# Editing a minibinder against the Rio2 kinase domain

A lone tryptophan sat among the hydrophobic strand residues of this binding site, on the protein kinase domain of the RIO-type serine/threonine-protein kinase Rio2 from Archaeoglobus fulgidus. All structures and outcomes here came from computation, and none was measured in an experiment.

Target sequence: DAIGKLMGEGKESAVFNCYSEKFGECVVKFHKVGHTSFKKVKEKRDYGDLHFSVLAIRSARNEFRALQKLQGLAVPKVYAWEGNAVLMELIDAKELYRVRVENPDEVLDMILEEVAKFYHRGIVHGDLSQYNVLVSEEGIWIIDFPQSVEVGEEGWREILERDVRNIITYFSRTYRTEKDINSAIDRILQE

Starting minibinder, 78 residues in three helices: SDEEIKKKIIEKREEYREAMRKYIESGGTDPEAFDKAQDLYFEGLSLYLRITPVSDFKKMVKKFFSLFRDATEELVNQ

Here is the predicted structure of the unmutated complex.
Amino acid sequence: DAIGKLMGEGKESAVFNCYSEKFGECVVKFHKVGHTSFKKVKEKRDYGDLHFSVLAIRSARNEFRALQKLQGLAVPKVYAWEGNAVLMELIDAKELYRVRVENPDEVLDMILEEVAKFYHRGIVHGDLSQYNVLVSEEGIWIIDFPQSVEVGEEGWREILERDVRNIITYFSRTYRTEKDINSAIDRILQE
Amino acid sequence: SDEEIKKKIIEKREEYREAMRKYIESGGTDPEAFDKAQDLYFEGLSLYLRITPVSDFKKMVKKFFSLFRDATEELVNQ
Repeated sequence: DAIGKLMGEGKESAVFNCYSEKFGECVVKFHKVGHTSFKKVKEKRDYGDLHFSVLAIRSARNEFRALQKLQGLAVPKVYAWEGNAVLMELIDAKELYRVRVENPDEVLDMILEEVAKFYHRGIVHGDLSQYNVLVSEEGIWIIDFPQSVEVGEEGWREILERDVRNIITYFSRTYRTEKDINSAIDRILQE
Repeated sequence: SDEEIKKKIIEKREEYREAMRKYIESGGTDPEAFDKAQDLYFEGLSLYLRITPVSDFKKMVKKFFSLFRDATEELVNQ
């Protein structure tokens, strides 16, 4: 068992690839804390717990729990969670924004179908965009669930509508697709 | 080599301690010190992961957390 090299790092997380005899090729995602969340810890005089992983536990837990509910769908297999870290499947595919797909209407429909499946399992992604969809010849995968919410939580519908609008707008601007946002939302909620 | 990487981890840990000292002394009002501390934490993590066999995911995560928390423990308890 070994952890490889940094695959990506951004404002919200650092992602490393690894190989495990038990799980095969995988990634370890370490969640980060934002300034606002850190200020709240400071106010409680928990300076001994200023380790950044403490503040990110909720983000990691939310992603782990969302992925557990979505297993079997076009999402990474999820294996474990500890602290600010989630262990999951390595998907051999590229971010949607980095590639030029040849069948954009079909790819968009595949993404929207997955969103409908998430909805029927009670999950809204919460941050759907061209940065969180992976594509290959084999299909698509949707990743990055720390912002997910459950259907029935306050604001869930507006969040779902934002997700759908965001991805449809990307395809419209990038490929000139003509999918109607309201029709897509209605179809997701009907299914 | 592992020994060179271990030395770099120690350097990052000490740099992290210094960035956290500055942040704590500011009363939590120095965002540059905060950002630098977080960068150093993840640089240390990257180095640590290159030399750490992962036989138990949970144990591995707990060990790294302790390593960097211990670097700042004395600063908090002044």

At the start, binder helix 2 lay across target F16, F30 and K32, helix 3 met the strands around target W81, and helix 1 reached target F38 and Y47.

## Step 1: R to Q at position 50

Predicted binding was essentially unchanged by R to Q at position 50. The arginine, in helix 2, had only grazed target I3, and glutamine made similarly faint contact with target I3 and G4. The pose shifted, and binder Y16 gained a hydrogen bond to target D49, without net benefit. The starting design remained the current lead.

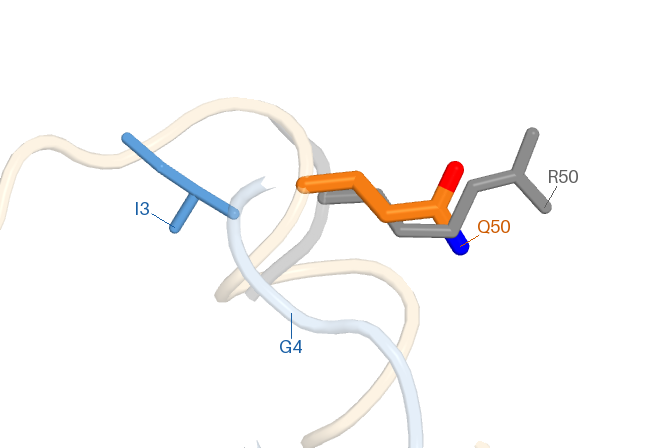
R to Q at position 50, with the old side chain in gray, the new one in orange and target I3 and G4 in blue. The close-ups each come from a single predicted structure, whose polar contacts are dashed; the text counts only contacts that most of the models share.

## Step 2: L to F at position 45

L to F at position 45 improved predicted binding and was carried forward. From helix 2, leucine had touched target F16 and F30, whereas phenylalanine rested against F30 alone. The binder shifted, bringing its Y16 into a hydrogen bond with target H51 and its L49 against target C18. An aromatic partner may suit target F30, though the gain could also have come from the new pose.

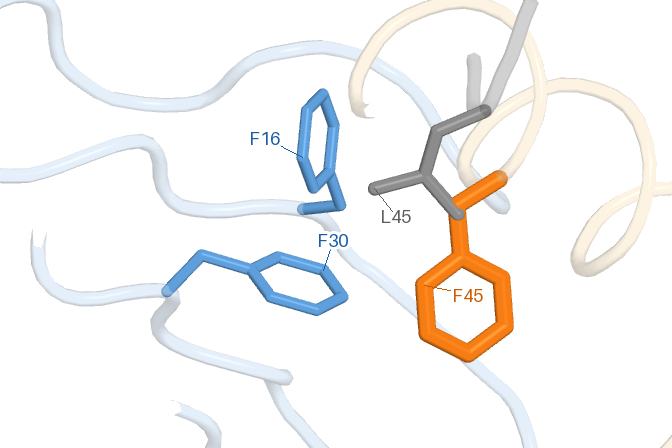
L to F at position 45, beside target F16 and F30.

## Step 3: L to S at position 49

L to S at position 49 was predicted to be very damaging and was dropped. This helix 2 leucine had nestled against target C18 and V28, while serine only skimmed target I3, G4, N17 and C18. A short polar side chain probably left the hydrophobic strand surface poorly covered.

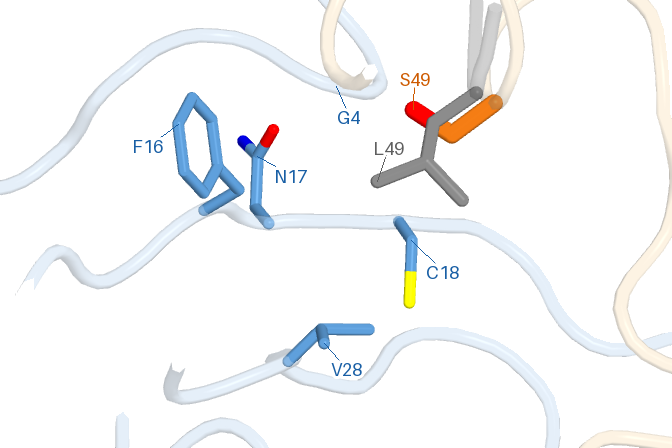
L to S at position 49, with target F16, C18 and V28.

## Step 4: Q to E at position 38, S to D at position 46, F to D at position 57, V to L at position 61

Together, these edits sharply reduced predicted binding, and none was kept. In helix 2, Q38 had hydrogen-bonded to the backbone of target V33, and S46 had touched target G4 and F16. In helix 3, F57 had filled the patch around target W81, and V61 had met target E82. The variant could not be placed reliably. A carboxylate in that largely hydrophobic patch was a plausible cause, but the edits were not separated.

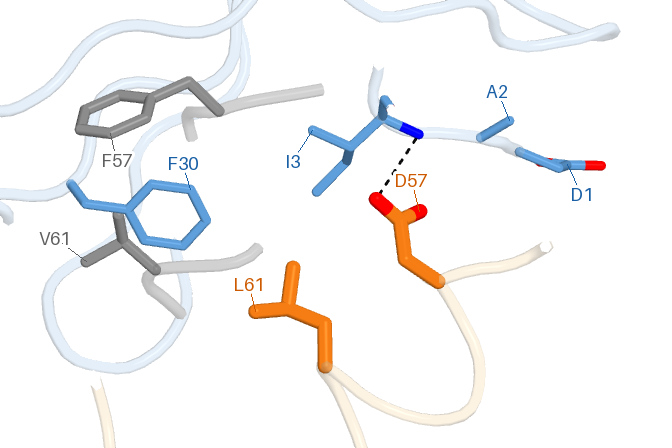
F to D at position 57 and V to L at position 61, with the old binder laid onto the new pose near target D1, A2, I3 and F30.

## Step 5: Y to F at position 41

Y to F at position 41 was computed to be probably unfavorable, so tyrosine stayed. It had leaned from helix 2 on target H51 and F52, whereas phenylalanine met target F30 in a shifted pose. Binder Y16 also lost its hydrogen bond to target H51. The hydroxyl may have favored the more polar surroundings of that histidine, although it made no hydrogen bond to the target itself.

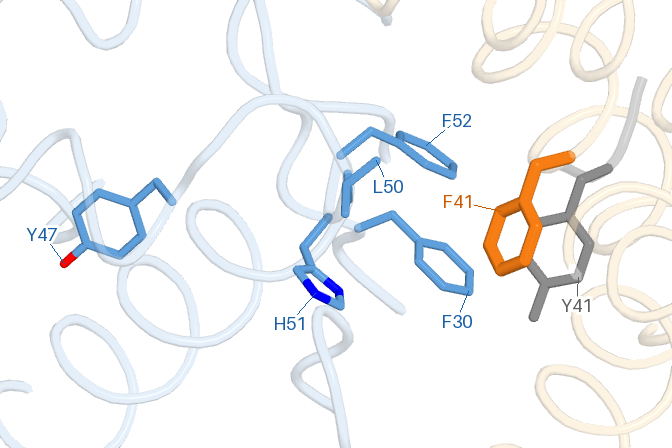
Y to F at position 41, among target F30, H51 and F52.

## Step 6: K to R at position 8, P to A at position 31, F to L at position 42, S to G at position 46

This combination was predicted to be advantageous and became the current lead. Position 8, in helix 1, had no lasting target contact with either side chain. In helix 2, A31 touched target H35 as proline had, and L42 kept target F16, F30 and K32 while giving up A14. G46 only brushed target G4 and F16, where serine had sat snugly. Binder Y16 and F34 both gained contact with target F52. Smaller side chains may have let the helix settle better, but this step alone could credit no single edit.

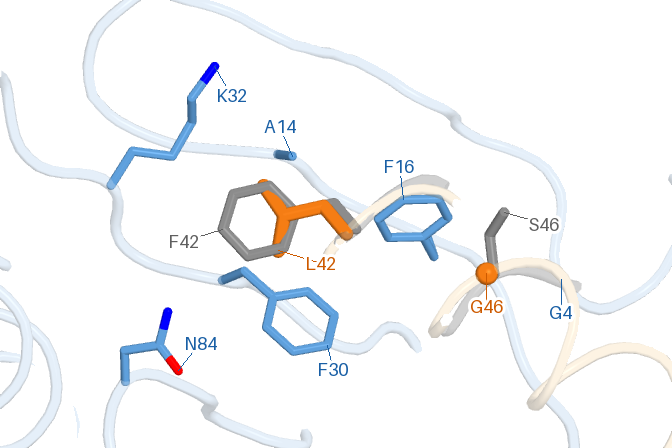
F to L at position 42 and S to G at position 46, facing target G4, A14, F16, F30 and K32.

## Step 7: F to I at position 57

Predicted binding was greatly reduced by F to I at position 57, and the edit was discarded. The helix 3 phenylalanine had reached target V28, A80, W81, E82, A85, V86 and L87. With isoleucine, no dependable pose emerged. Hydrophobicity alone was apparently insufficient, suggesting that this patch needed the reach and flat face of the ring.

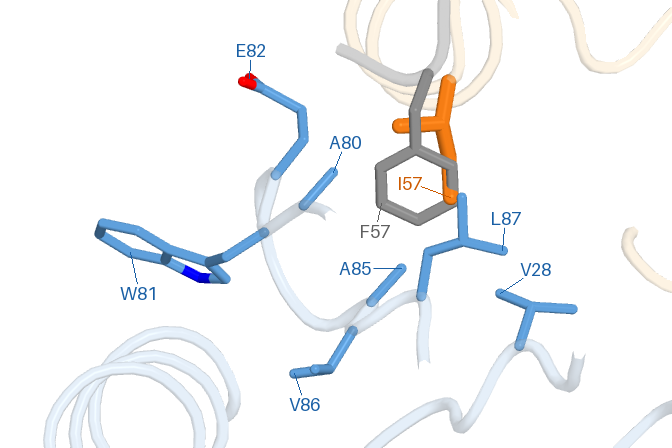
F to I at position 57, with target V28, W81, E82 and L87.

## Step 8: A to P at position 31, L to F at position 42, G to S at position 46, F to I at position 65

The set was predicted to be harmful, and the current lead stood. Binder P31 still touched target H35, F42 regained target A14, and S46 hydrogen-bonded to the backbone of target G4. In helix 3, I65 kept contact with target H51, added a backbone hydrogen bond to it and reached target S53. However, binder Q38 lost its bond to target V33, and binder D39 lost its salt bridge to target K32. Those polar losses may have outweighed the gains.

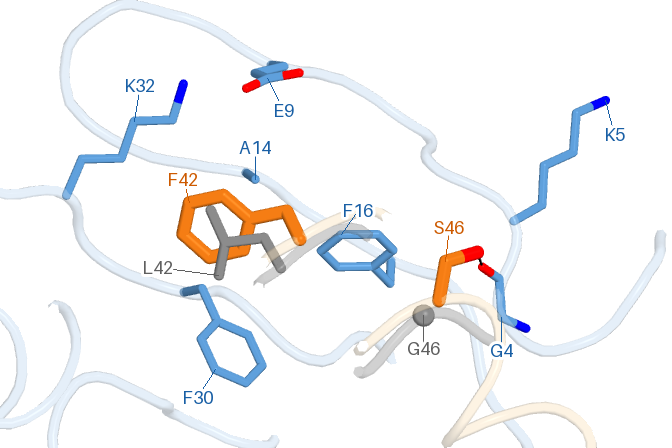
L to F at position 42 and G to S at position 46, near target G4, A14, F16, F30 and K32.

## Step 9: F to Q at position 65

F to Q at position 65 was predicted to be tolerated, with no gain, and was not adopted. The ring had rested on target H51, while glutamine lay loosely near target G83 and N84. Its packing seemed dispensable, or was offset by changes such as a new hydrogen bond from binder Y23 to the backbone of target Y47.

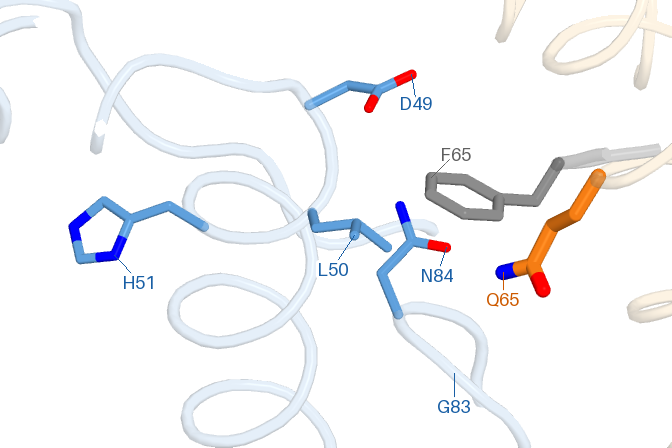
F to Q at position 65, with target H51, G83 and N84.

## Step 10: R to Q at position 50

Made on the current lead, R to Q at position 50 slightly improved predicted binding and was kept. Both side chains lay against target G4, so the contacts did not explain the gain. The same edit had been neutral in step 1, suggesting that its small effect depended on the surrounding sequence.

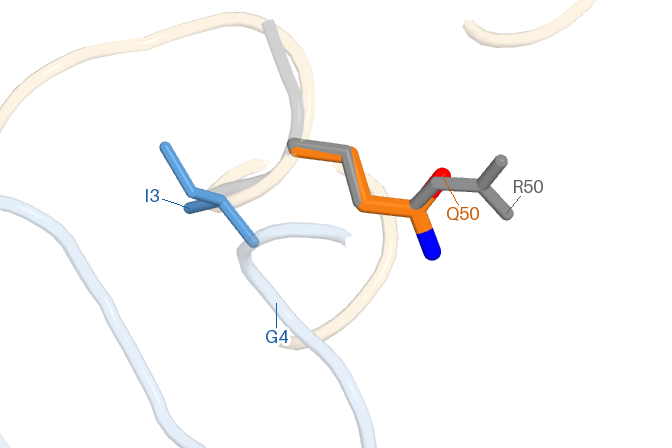
R to Q at position 50, next to target I3 and G4.

## Step 11: F to R at position 34, F to I at position 45, L to R at position 49, Q to F at position 50

These helix 2 edits were computed to be highly unfavorable and were rejected. Binder F34 had contacted target V33, G34, H35, F38 and F52. Further along, F45 had met target F30, L49 target F16, C18 and V28, and Q50 target G4. The variant had no trustworthy placement. Arginines facing largely nonpolar surfaces may have been costly, though the individual effects were unresolved.

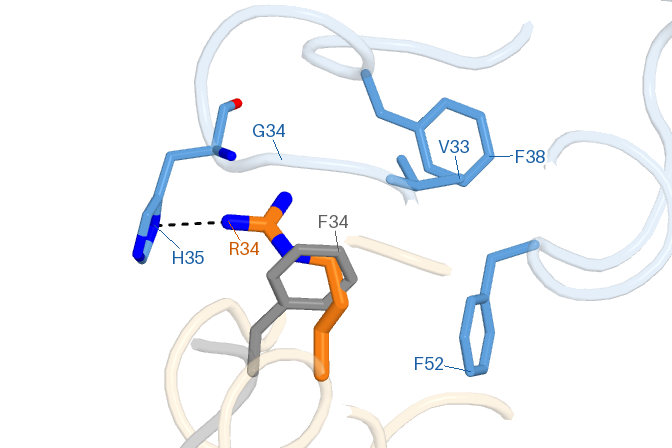
F to R at position 34, among target V33, G34, H35, F38 and F52.

## Step 12: K to R at position 62

K to R at position 62 left predicted binding about unchanged, and lysine was retained. Both residues reached from helix 3 to target E82, and arginine added a salt bridge to it. Such charge pairs compete with water, which may be why the extra interaction brought no clear benefit.

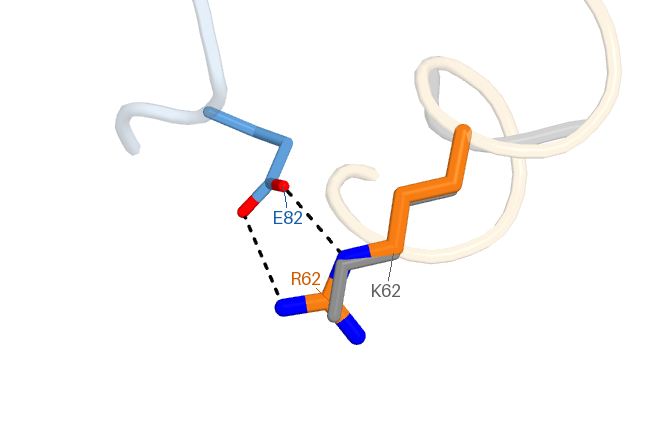
K to R at position 62, beside target E82.

## Step 13: L to Y at position 49

L to Y at position 49 was predicted to be severely harmful, so leucine stayed. It had fitted against target F16, C18 and V28, whereas the tyrosine variant could not be positioned with confidence. Taken with serine in step 3, this suggested a space suited to a medium nonpolar side chain, with tyrosine too bulky or too polar.

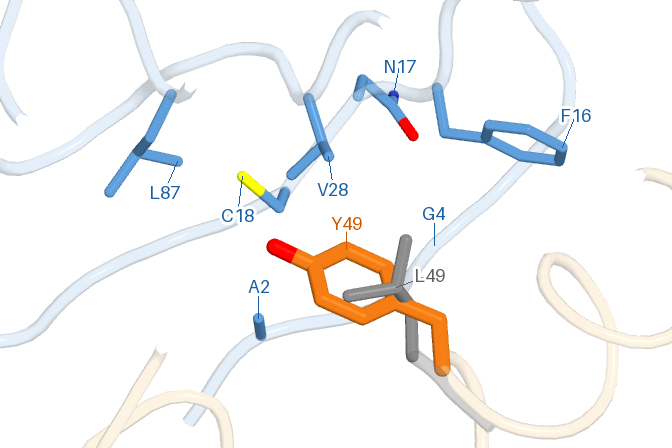
L to Y at position 49, near target F16, C18, V28 and L87.

## Step 14: Y to L at position 16, L to F at position 42, V to K at position 61, F to D at position 65

Predicted binding was probably reduced by this group, which was set aside. In helix 1, L16 lost the tyrosine's hydrogen bond to target H51 and scarcely reached target F52. Binder F42 added contact with target A14, while K61 and D65 hydrogen-bonded to target N84 and S53, respectively. Elsewhere, binder L49 left target V28, and binder V54 lost its backbone pairing with target Y19. The new bonds apparently did not repay these losses.

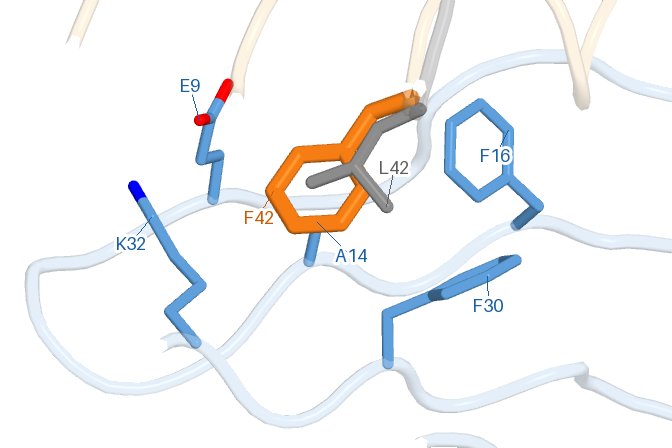
L to F at position 42, with target E9, A14, F16, F30 and K32.

## Step 15: M to V at position 60

M to V at position 60 was computed to be unfavorable and was not kept. Neither side chain held a steady contact with the target, so direct contacts offered no explanation. Valine is shorter and less suited to helices than methionine, and it may have disturbed helix 3 or the binder's internal packing.

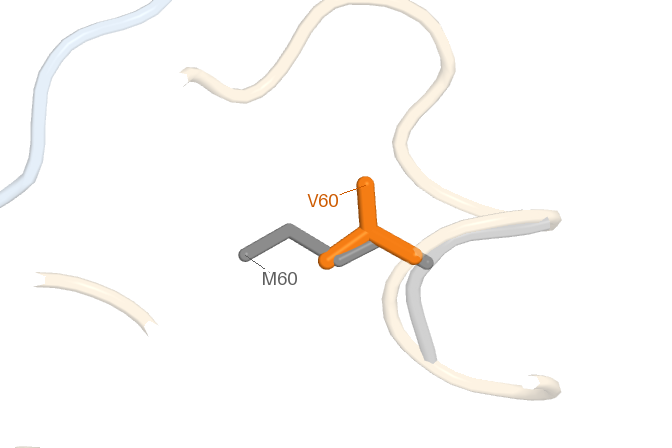
M to V at position 60, with no target residue close enough to be drawn.

## Step 16: Y to L at position 16, Q to E at position 38, L to F at position 42, F to Y at position 45

These edits were predicted to be strongly damaging, and the current lead was retained. Binder Y16 and Q38 had hydrogen-bonded to target H51 and V33, respectively, while L42 and F45 had covered target F30. The new pose was too uncertain to interpret. Losing hydrogen-bond donors or bringing a hydroxyl onto a nonpolar surface could each have contributed.

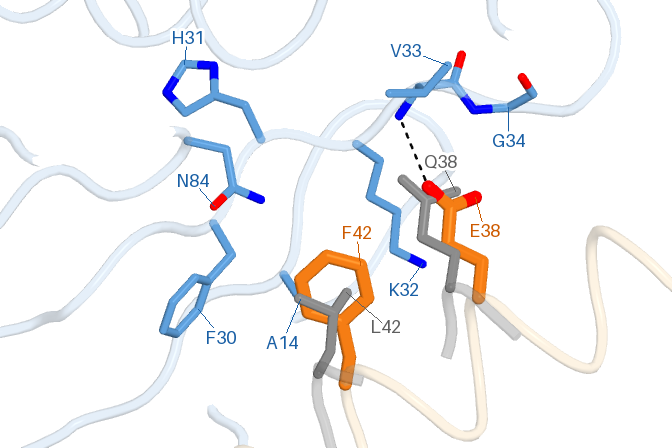
L to F at position 42 and Q to E at position 38, near target A14, F30, K32 and V33.

## Step 17: G to S at position 46

G to S at position 46 reduced predicted binding, so glycine stayed. Where glycine had made only light contact, serine hydrogen-bonded to the backbone of target G4 and pressed on target F16. Yet binder L49 lost target V28, hinting that even a small side chain could hold helix 2 away from the strands. This isolated reversal supported a role for glycine in the gain at step 6.

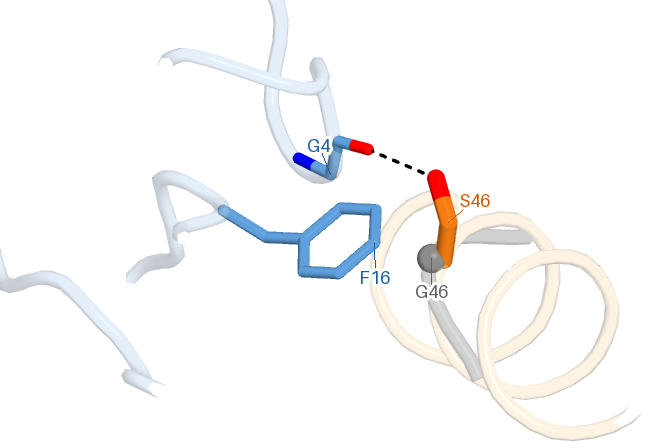
G to S at position 46, facing target G4 and F16.

## The final design

The best design overall was the one from step 10: SDEEIKKRIIEKREEYREAMRKYIESGGTDAEAFDKAQDLYLEGFGLYLQITPVSDFKKMVKKFFSLFRDATEELVNQ

It carried K to R at position 8, P to A at position 31, F to L at position 42, L to F at position 45, S to G at position 46 and R to Q at position 50. Predicted binding was greatly improved over the start, and confidence in the modelled interface was moderate.

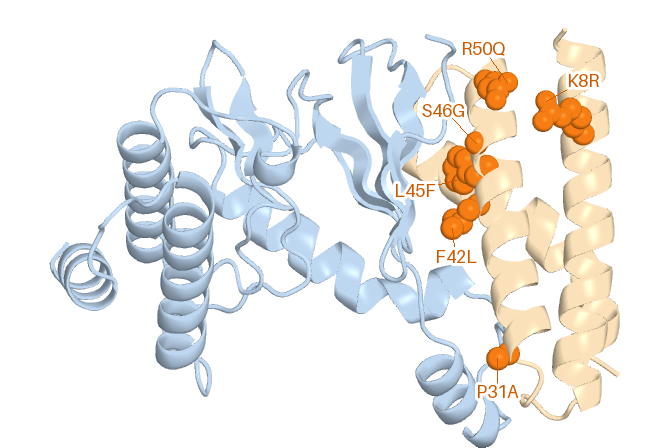
The whole final complex, with the target in pale blue, the binder in pale orange and the side chains that differ from the start as orange spheres.

## What the predictions favored

The predictions favored closely fitted hydrophobic side chains on the target's strands: phenylalanine at binder position 57 for the patch around target W81, leucine at 49 for target F16, C18 and V28, and phenylalanine at 45 for target F30. Glycine was preferred to serine at 46, methionine to valine at 60, and probably tyrosine to phenylalanine at 41. Binder Y16, F34, Q38 and L42 extended the interface, but were never edited alone. Positions 50, 62 and 65 accepted the single polar replacements tried.

The predictions argued against replacing the ring at 57, putting a small polar or bulky residue at 49, and adding a side chain at 46. Groups of edits that introduced charges at the interface also fared poorly. An added hydrogen bond or salt bridge did not by itself improve predicted binding, and preserving the hydrophobic fit appeared to matter more.